The target is an EAL domain-containing protein from Ligilactobacillus salivarius, or possibly one domain of it. The site is a largely helical surface where hydrophobic side chains lie among polar and charged ones, and the binder is a nanobody of 117 residues.

Target sequence: MNSTLNIAPDNLTLAFQPIVRIVNEDTFEISDYEVLLRSKDKKSFPAAIFEKIVNNESCNQMFWEWFTPEIKKVLTDKKVRVDINIDPHQFLYQSTWDFLNKMVEYNQQITIEITERVSQELNLKKGLIDTVKHIKDLGYRVALDDISSGQYSFKVVQENIKGIDRVSYPC

Starting nanobody: QVQLVESGGGLVQAGGSLRLSCAASGIIFSSNVMAWYRQDPGKQRALVARIFVDGVTKYDDSVKGRFTISRDNAKNTVHLQMNSLKPEDTAVYYCNAKNYAGNSDYWGQGTQVTVSS

Predicted complex (target, then binder):
Amino acid sequence: MNSTLNIAPDNLTLAFQPIVRIVNEDTFEISDYEVLLRSKDKKSFPAAIFEKIVNNESCNQMFWEWFTPEIKKVLTDKKVRVDINIDPHQFLYQSTWDFLNKMVEYNQQITIEITERVSQELNLKKGLIDTVKHIKDLGYRVALDDISSGQYSFKVVQENIKGIDRVSYPC
Amino acid sequence: QVQLVESGGGLVQAGGSLRLSCAASGIIFSSNVMAWYRQDPGKQRALVARIFVDGVTKYDDSVKGRFTISRDNAKNTVHLQMNSLKPEDTAVYYCNAKNYAGNSDYWGQGTQVTVSS
């Protein structure tokens, strides 16, 4: 068996981290989920497999071919929105764009989070400007994710609330 | 309008070295991932080395430790230093430029490298 070409997708699963929206002082809702890649056997991020995905065109294609049916199961519920993480280097590969083109019918349910590498340079930021424009042109929402801030078990999102004089902000 | 021009190919004895260069024009060079591919007759082009815009490099296993990719964003050039050359490194070598936006994929015309025993 050639382990370099195989990401072992039967050991992969998705976990969903809820994003909490604060509607008012006493009310919040969860309708958005960050999609997290996990190994089935360790229930943790599979860093070695992800390194293959990011660095090999064929491994990236195998990942998206596995990921597509898995995420579609969740998106059949039109009330569910997901945040999908994509490493900047994955945009080099046509298979990433093929995935985004296939999923356009779900674009209102999907936010693309572009993970920010710790060692990023200005040139990477410049190269991502056109990437963000292309993703938005396909109808997706786009966010930049700070890797250092991804330690929470859930994300808290506070929306603008009409009637500001009735709103209390926790600190 | 976009041009990628390779140079530095030629004939070399096994164990020798060559340095390939690729000069780019008509693109925003610093925003492109640069790569070298090689092609044996009758086969598809195969990745040899890639250098991302953030300087991360990746190599095919067959050339690790022998080949080094580098880029000079000030001169719009990418280089492939090829050391300890083997007859199986004989191929046409192509320079490639891609962006992260899925709308740029440019190739040079190639340069022949021939390694004699």

All structures and binding outcomes here come from computational prediction, not from measurement. Numbering is sequential along each chain and follows no antibody scheme. Each step alters the incumbent, the best design so far, in its binding loops (CDR1 to CDR3).

## Step 1: A101I

The binder's Ala101, in CDR3, rests against target Asp130 and makes a backbone hydrogen bond to target His134. How does A101I fare?

It ranks far lower than the incumbent, and the model cannot place the binder reliably. Isoleucine may be too bulky where the loop runs so close to a target helix.

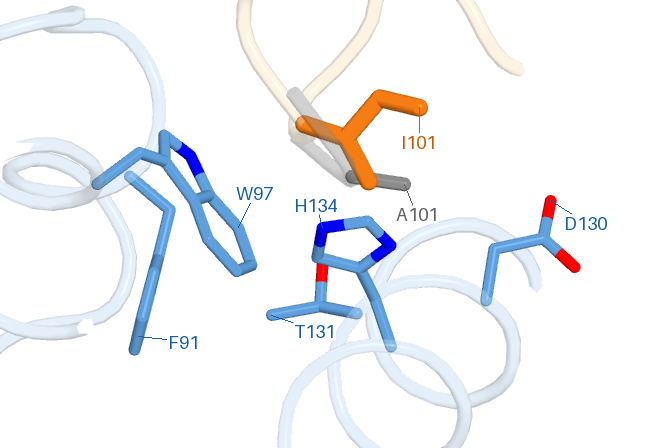
A101I near target Asp130, Thr131 and His134, with the old side chain gray, the new one orange and target residues blue. Only one of the repeated predictions is pictured each time, with dashes for its possible hydrogen bonds; some don't hold up in repeat predictions, and the text doesn't count them.

## Step 2: V33D and V53D

Val33 in CDR1 touches target Leu92, while Val53 in CDR2 meets target Asn123 and Leu124. What happens when both become aspartate?

The pair is predicted to be damaging, and the binding geometry becomes uncertain. Burying charges against leucines is probably costly, though either substitution could be responsible.

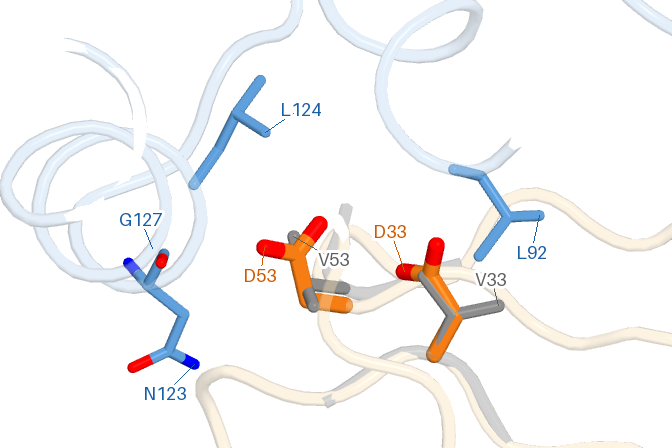
V33D and V53D overlaid on the incumbent's pose, near target Leu92, Asn123 and Leu124.

## Step 3: S30T and Y100D

Ser30 in CDR1 grazes target Asn123. Tyr100 in CDR3 lies against target His89, Phe91, Leu92 and Leu124, with a backbone hydrogen bond to Thr131. What do S30T and Y100D do together?

The variant ranks far lower, with no dependable placement. Trading a large ring for a small charge in hydrophobic surroundings seems the likelier cause, but it is not tested alone.

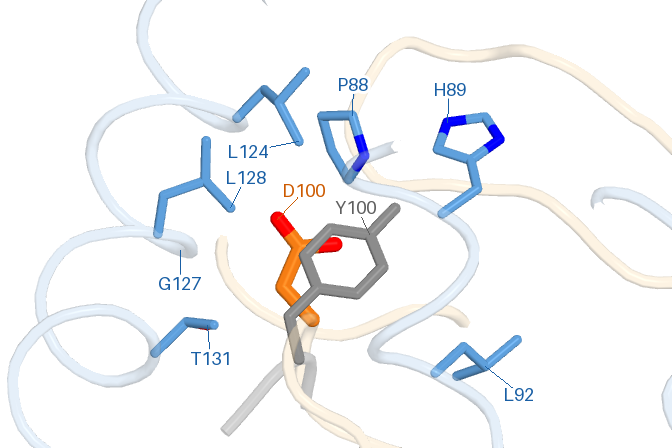
Y100D overlaid on the incumbent's pose, among target His89, Leu92, Leu124 and Thr131.

## Step 4: A101V

Can valine, which is smaller than isoleucine, replace the binder's Ala101 beside target Asp130 and His134?

A101V is predicted to be severely damaging and yields no trustworthy complex. Both valine and isoleucine branch close to the backbone, which suggests little room for that shape here.

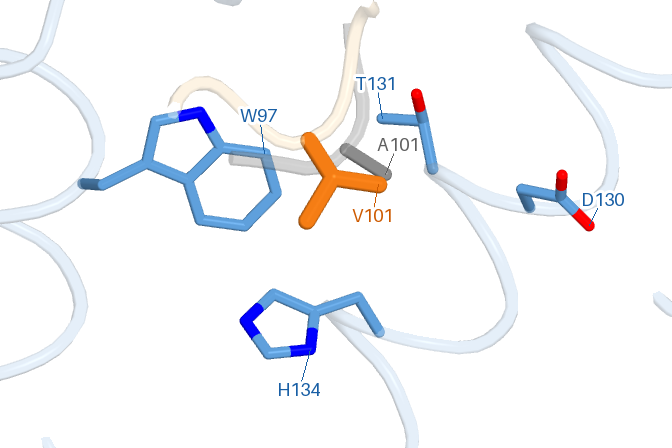
A101V beside target Trp97, Asp130, Thr131 and His134.

## Step 5: F52I

Phe52 in CDR2 lies against target His89 and Leu92. How does F52I, which keeps the position hydrophobic, compare?

It ranks far lower, leaving the binder's position unresolved. The flat ring probably covers those target residues in a way that a branched chain cannot.

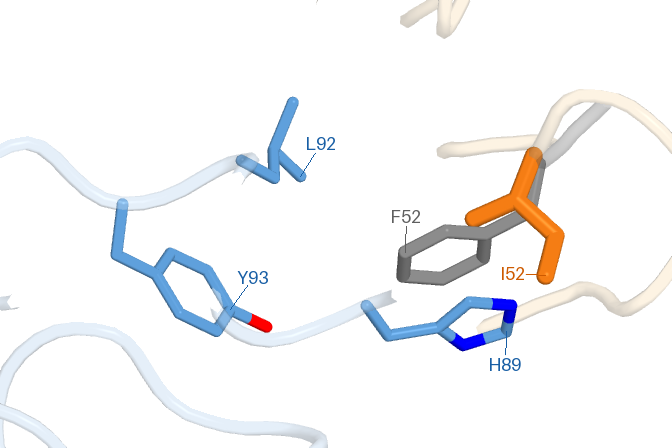
F52I overlaid on the incumbent's pose, near target His89, Leu92 and Tyr93.

## Step 6: Y100T and A101H

The binder's Tyr100 covers the patch around target Phe91 and Leu92, and its Ala101 adjoins target Asp130 and His134. What follows from Y100T with A101H?

The predicted damage is large, and no clear binding arrangement emerges. Threonine may underfill the patch, histidine may crowd the helix, or both.

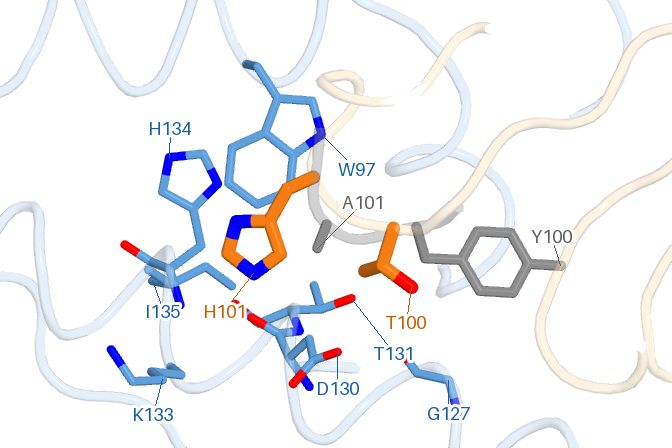
Y100T and A101H overlaid on the incumbent's pose, near target Trp97, Asp130, Thr131 and His134.

## Step 7: I28Y and S30T

In CDR1, Ile28 has no consistent contact with the target, and Ser30 only brushes target Asn123. What is the effect of I28Y with S30T?

This design ranks far lower and cannot be placed with confidence. The original contacts do not explain the loss, although an altered loop shape is possible.

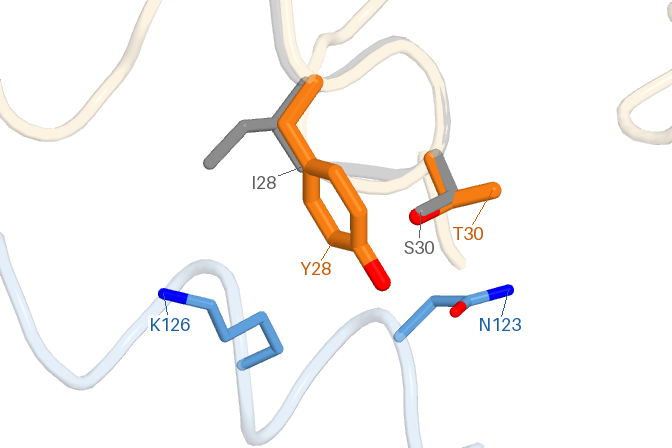
I28Y and S30T overlaid on the incumbent's pose, near target Asn123 and Lys126.

## Step 8: D54K and V56N

In CDR2, Asp54 hydrogen-bonds to target His89, and Val56 leans on the same histidine. How do D54K and V56N fare?

Together they are predicted to be highly damaging, with no reliable complex. Lysine reverses the charge and cannot accept a hydrogen bond, while asparagine makes a nonpolar contact polar. Either could upset the fit around target His89.

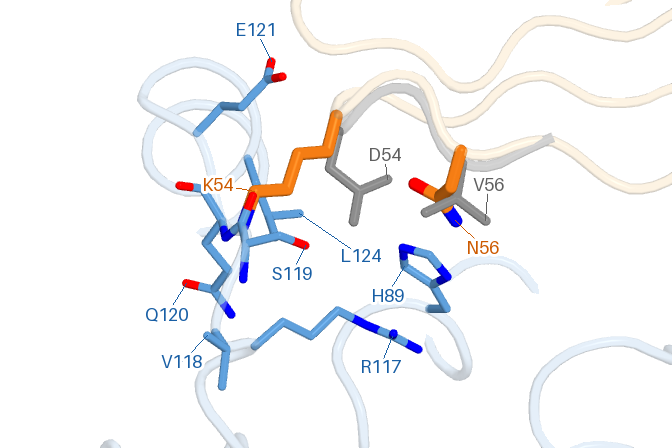
D54K and V56N overlaid on the incumbent's pose, near target His89, Arg117 and Glu121.

## Step 9: I28L and Y100W

The binder's Ile28 makes no lasting contact, whereas its Tyr100 meets target His89, Phe91, Leu92 and Leu124. Where does I28L combined with Y100W rank?

It ranks far lower, and its orientation is uncertain. Tryptophan's double ring may be too large for the space, though a contribution from I28L cannot be excluded.

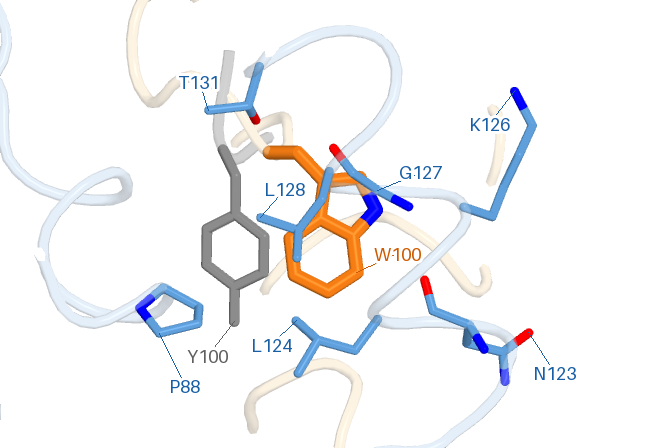
Y100W overlaid on the incumbent's pose, among target Pro88, Leu124, Gly127 and Leu128.

## Step 10: K58E and N99D

Lys58 in CDR2 forms a salt bridge with target Glu51 and touches target Asn55. Asn99 in CDR3 skims target Phe91 and Leu92. What happens when both binder residues turn acidic?

Severe damage is predicted, with no settled placement. Glutamate may repel target Glu51, and aspartate may sit poorly beside the hydrophobic patch, but their effects cannot be separated.

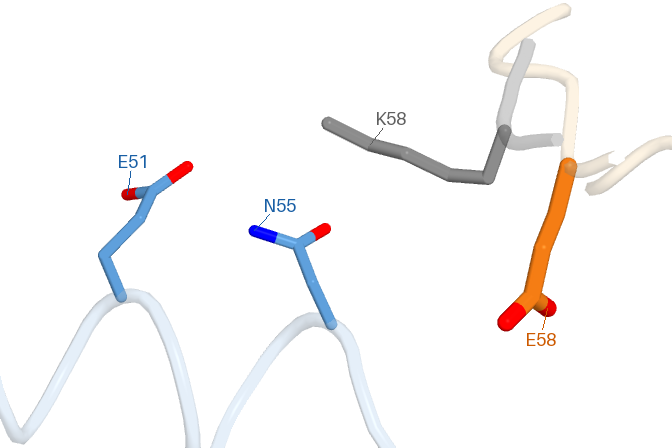
K58E beside target Glu51 and Asn55.

## Step 11: I28T and Y100L

The incumbent's Ile28 has no regular partner on the target, and its Tyr100 spans target His89, Phe91, Leu92 and Leu124. How does I28T with Y100L compare?

It ranks far higher and becomes the incumbent. The binder's Leu100 nestles against target Phe91, Leu92 and Leu128 and keeps the backbone hydrogen bond to Thr131. Its Lys58 gains a hydrogen bond to target Asn55, while its Thr28 makes no consistent contact. Leucine plausibly fits this hydrophobic patch better than a ring does, although I28T could help indirectly.

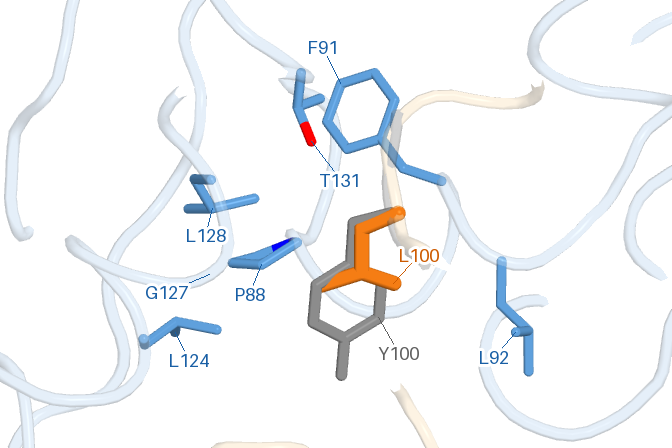
Y100L among target Phe91, Leu92, Leu128 and Thr131.

## Step 12: S31T

Ser31 in CDR1 makes only glancing contact with target Lys126 and Gly127. What does the extra methyl group of S31T do?

The substitution is predicted to be advantageous and is carried forward. The binder's Thr31 now sits against both residues, so the methyl probably fills a small gap. Elsewhere, its Lys58 regains the salt bridge with target Glu51, and its Leu100 loses contact with target Leu128.

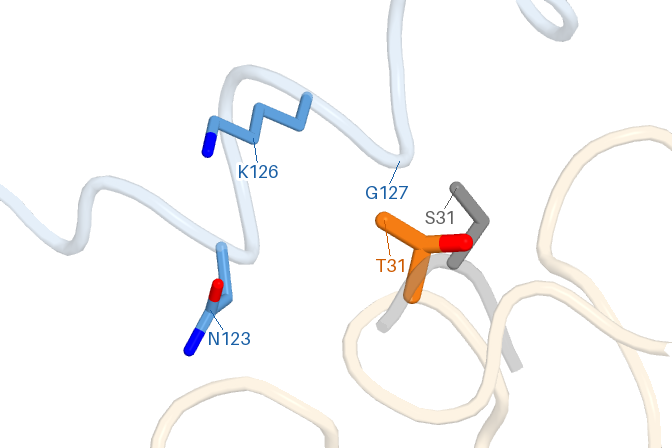
S31T beside target Asn123, Lys126 and Gly127.

## Step 13: D54F and L100F

The binder's Asp54 hydrogen-bonds to target His89 and now touches target Glu121, while its Leu100 meets target Phe91, Leu92 and Thr131. What if both become phenylalanine?

The design ranks far lower than the incumbent and has no convincing placement. D54F removes a hydrogen-bonding group, and L100F puts a rigid ring back in the patch. Either may account for the drop.

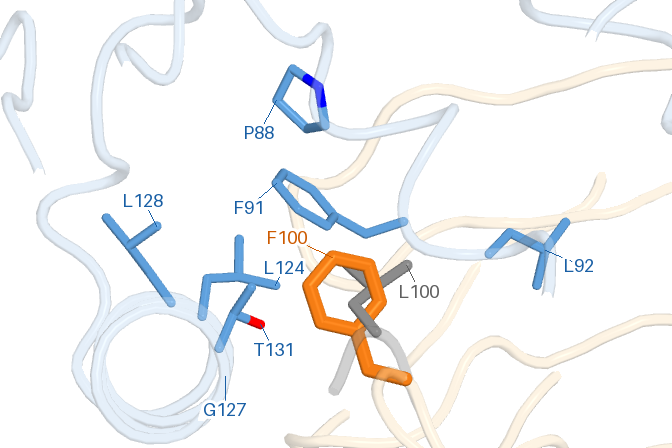
L100F among target Phe91, Leu92, Leu124 and Leu128.

## Step 14: D54E and K58S

In CDR2, Asp54 engages target His89 and Glu121, and Lys58 pairs with target Glu51 while touching Asn55. What comes of D54E with K58S?

The pair ranks higher, and both substitutions enter the incumbent. The binder's Glu54 keeps aspartate's contacts and also reaches target Leu124, while its Ser58 has no stable partner. The longer acid may fit better, though neither change is isolated. In this combination, the salt bridge appears dispensable.

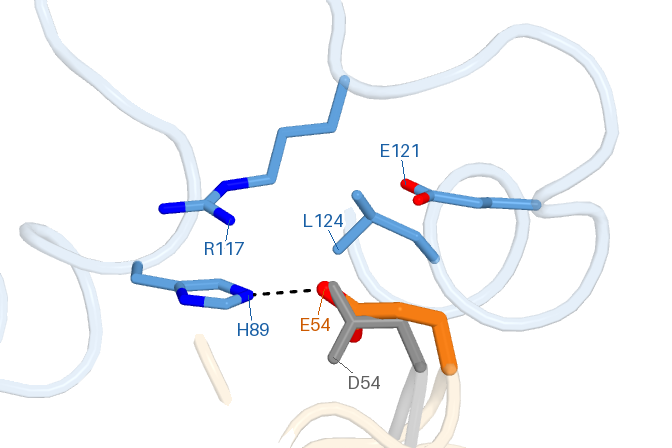
D54E near target His89, Arg117, Glu121 and Leu124.

## Step 15: E54L

The binder's Glu54 hydrogen-bonds to target His89 and lies along target Glu121 and Leu124. How does nonpolar leucine do in its place?

E54L is predicted to be strongly damaging, and the complex is no longer well defined. This lone substitution suggests that the position needs its carboxylate and that hydrophobic contact is not enough.

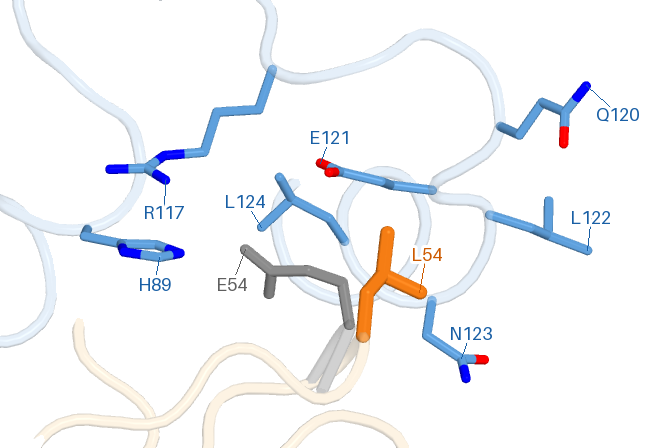
E54L overlaid on the incumbent's pose, near target His89, Arg117, Glu121 and Leu124.

## Step 16: S30G and N99H

The binder's Ser30 lightly touches target Asn123, as its Asn99 does target Phe91 and Leu92. Where does S30G with N99H rank?

It ranks far lower. The binder's Gly30 still grazes target Asn123, its His99 settles against target Gly127, and its Ala101 gains a backbone hydrogen bond to target Thr131. These contacts do not explain the fall, a reminder that added contacts need not improve a design.

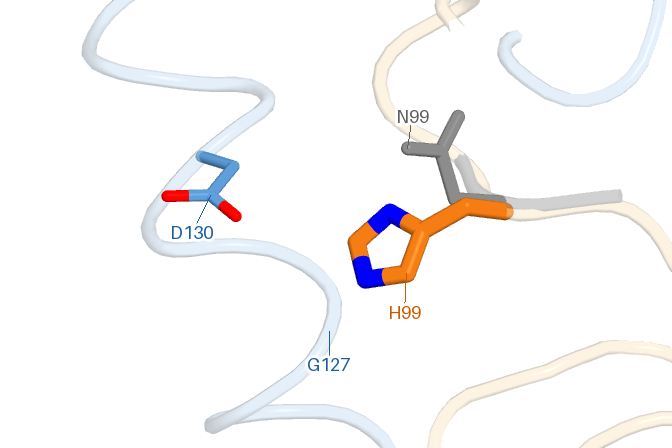
N99H beside target Gly127 and Asp130.

## Step 17: T31A and E54R

The binder's Thr31 rests on target Lys126 and Gly127, and its Glu54 engages target His89, Glu121 and Leu124. What do T31A and E54R bring?

They are predicted to be very damaging, leaving the binding geometry in doubt. Alanine probably gives up threonine's close fit, and arginine replaces the carboxylate with a positive charge near target Arg117. The share of each is unknown.

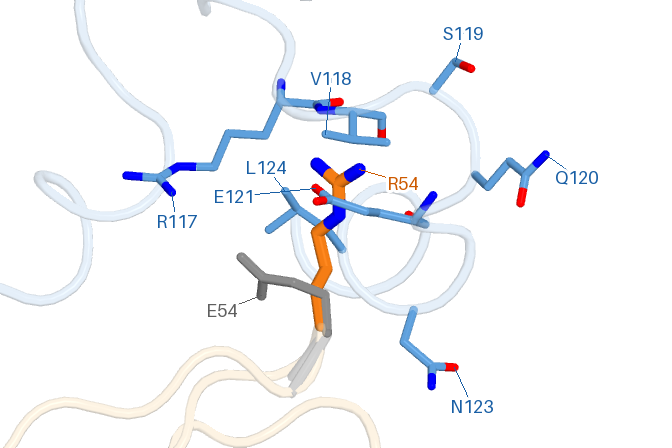
E54R overlaid on the incumbent's pose, near target Arg117, Glu121 and Leu124.

## What the target wants

The best design is the incumbent from step 14. It carries I28T, S31T, D54E, K58S and Y100L, ranks far higher than the start, and has a confidently predicted interface.

Final nanobody: QVQLVESGGGLVQAGGSLRLSCAASGITFSTNVMAWYRQDPGKQRALVARIFVEGVTSYDDSVKGRFTISRDNAKNTVHLQMNSLKPEDTAVYYCNAKNLAGNSDYWGQGTQVTVSS

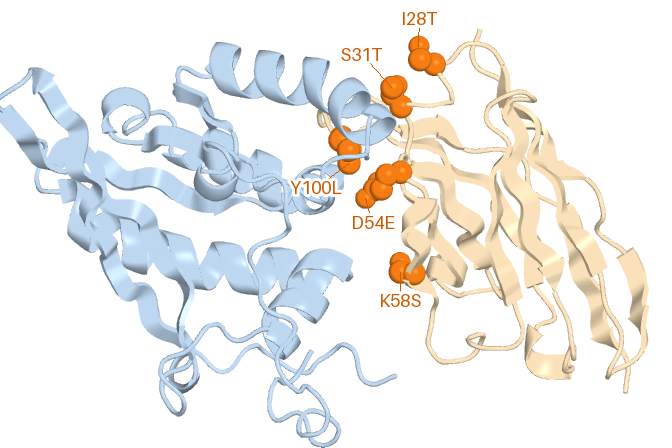
The whole final complex, with the target pale blue, the binder pale orange and side chains that differ from the start as orange spheres.

The predictions favor a closely fitted hydrophobic center around target Leu92, which the binder's Val33, Arg50, Phe52, Lys98 and Leu100 all touch. At binder position 100 they favor leucine, which in the final model also meets target Phe91 and Leu128. Designs with aspartate, threonine, tryptophan or phenylalanine there rank far lower, though each carries a second substitution. Binder position 52 prefers its aromatic ring to isoleucine.

Around that center, the favored binder has an acid at position 54 to hydrogen-bond with target His89, threonine at 31 against target Lys126 and Gly127, and a small alanine at 101. Backbone hydrogen bonds tie CDR3 to target Thr131 and His134.

The predictions argue most directly against branched side chains at binder position 101 and against losing the acid at 54. On the weaker evidence of paired substitutions, they also discourage new acids at 33, 53, 58 and 99, and suggest caution with the binder's Ser30 and Asn99 despite their faint contacts.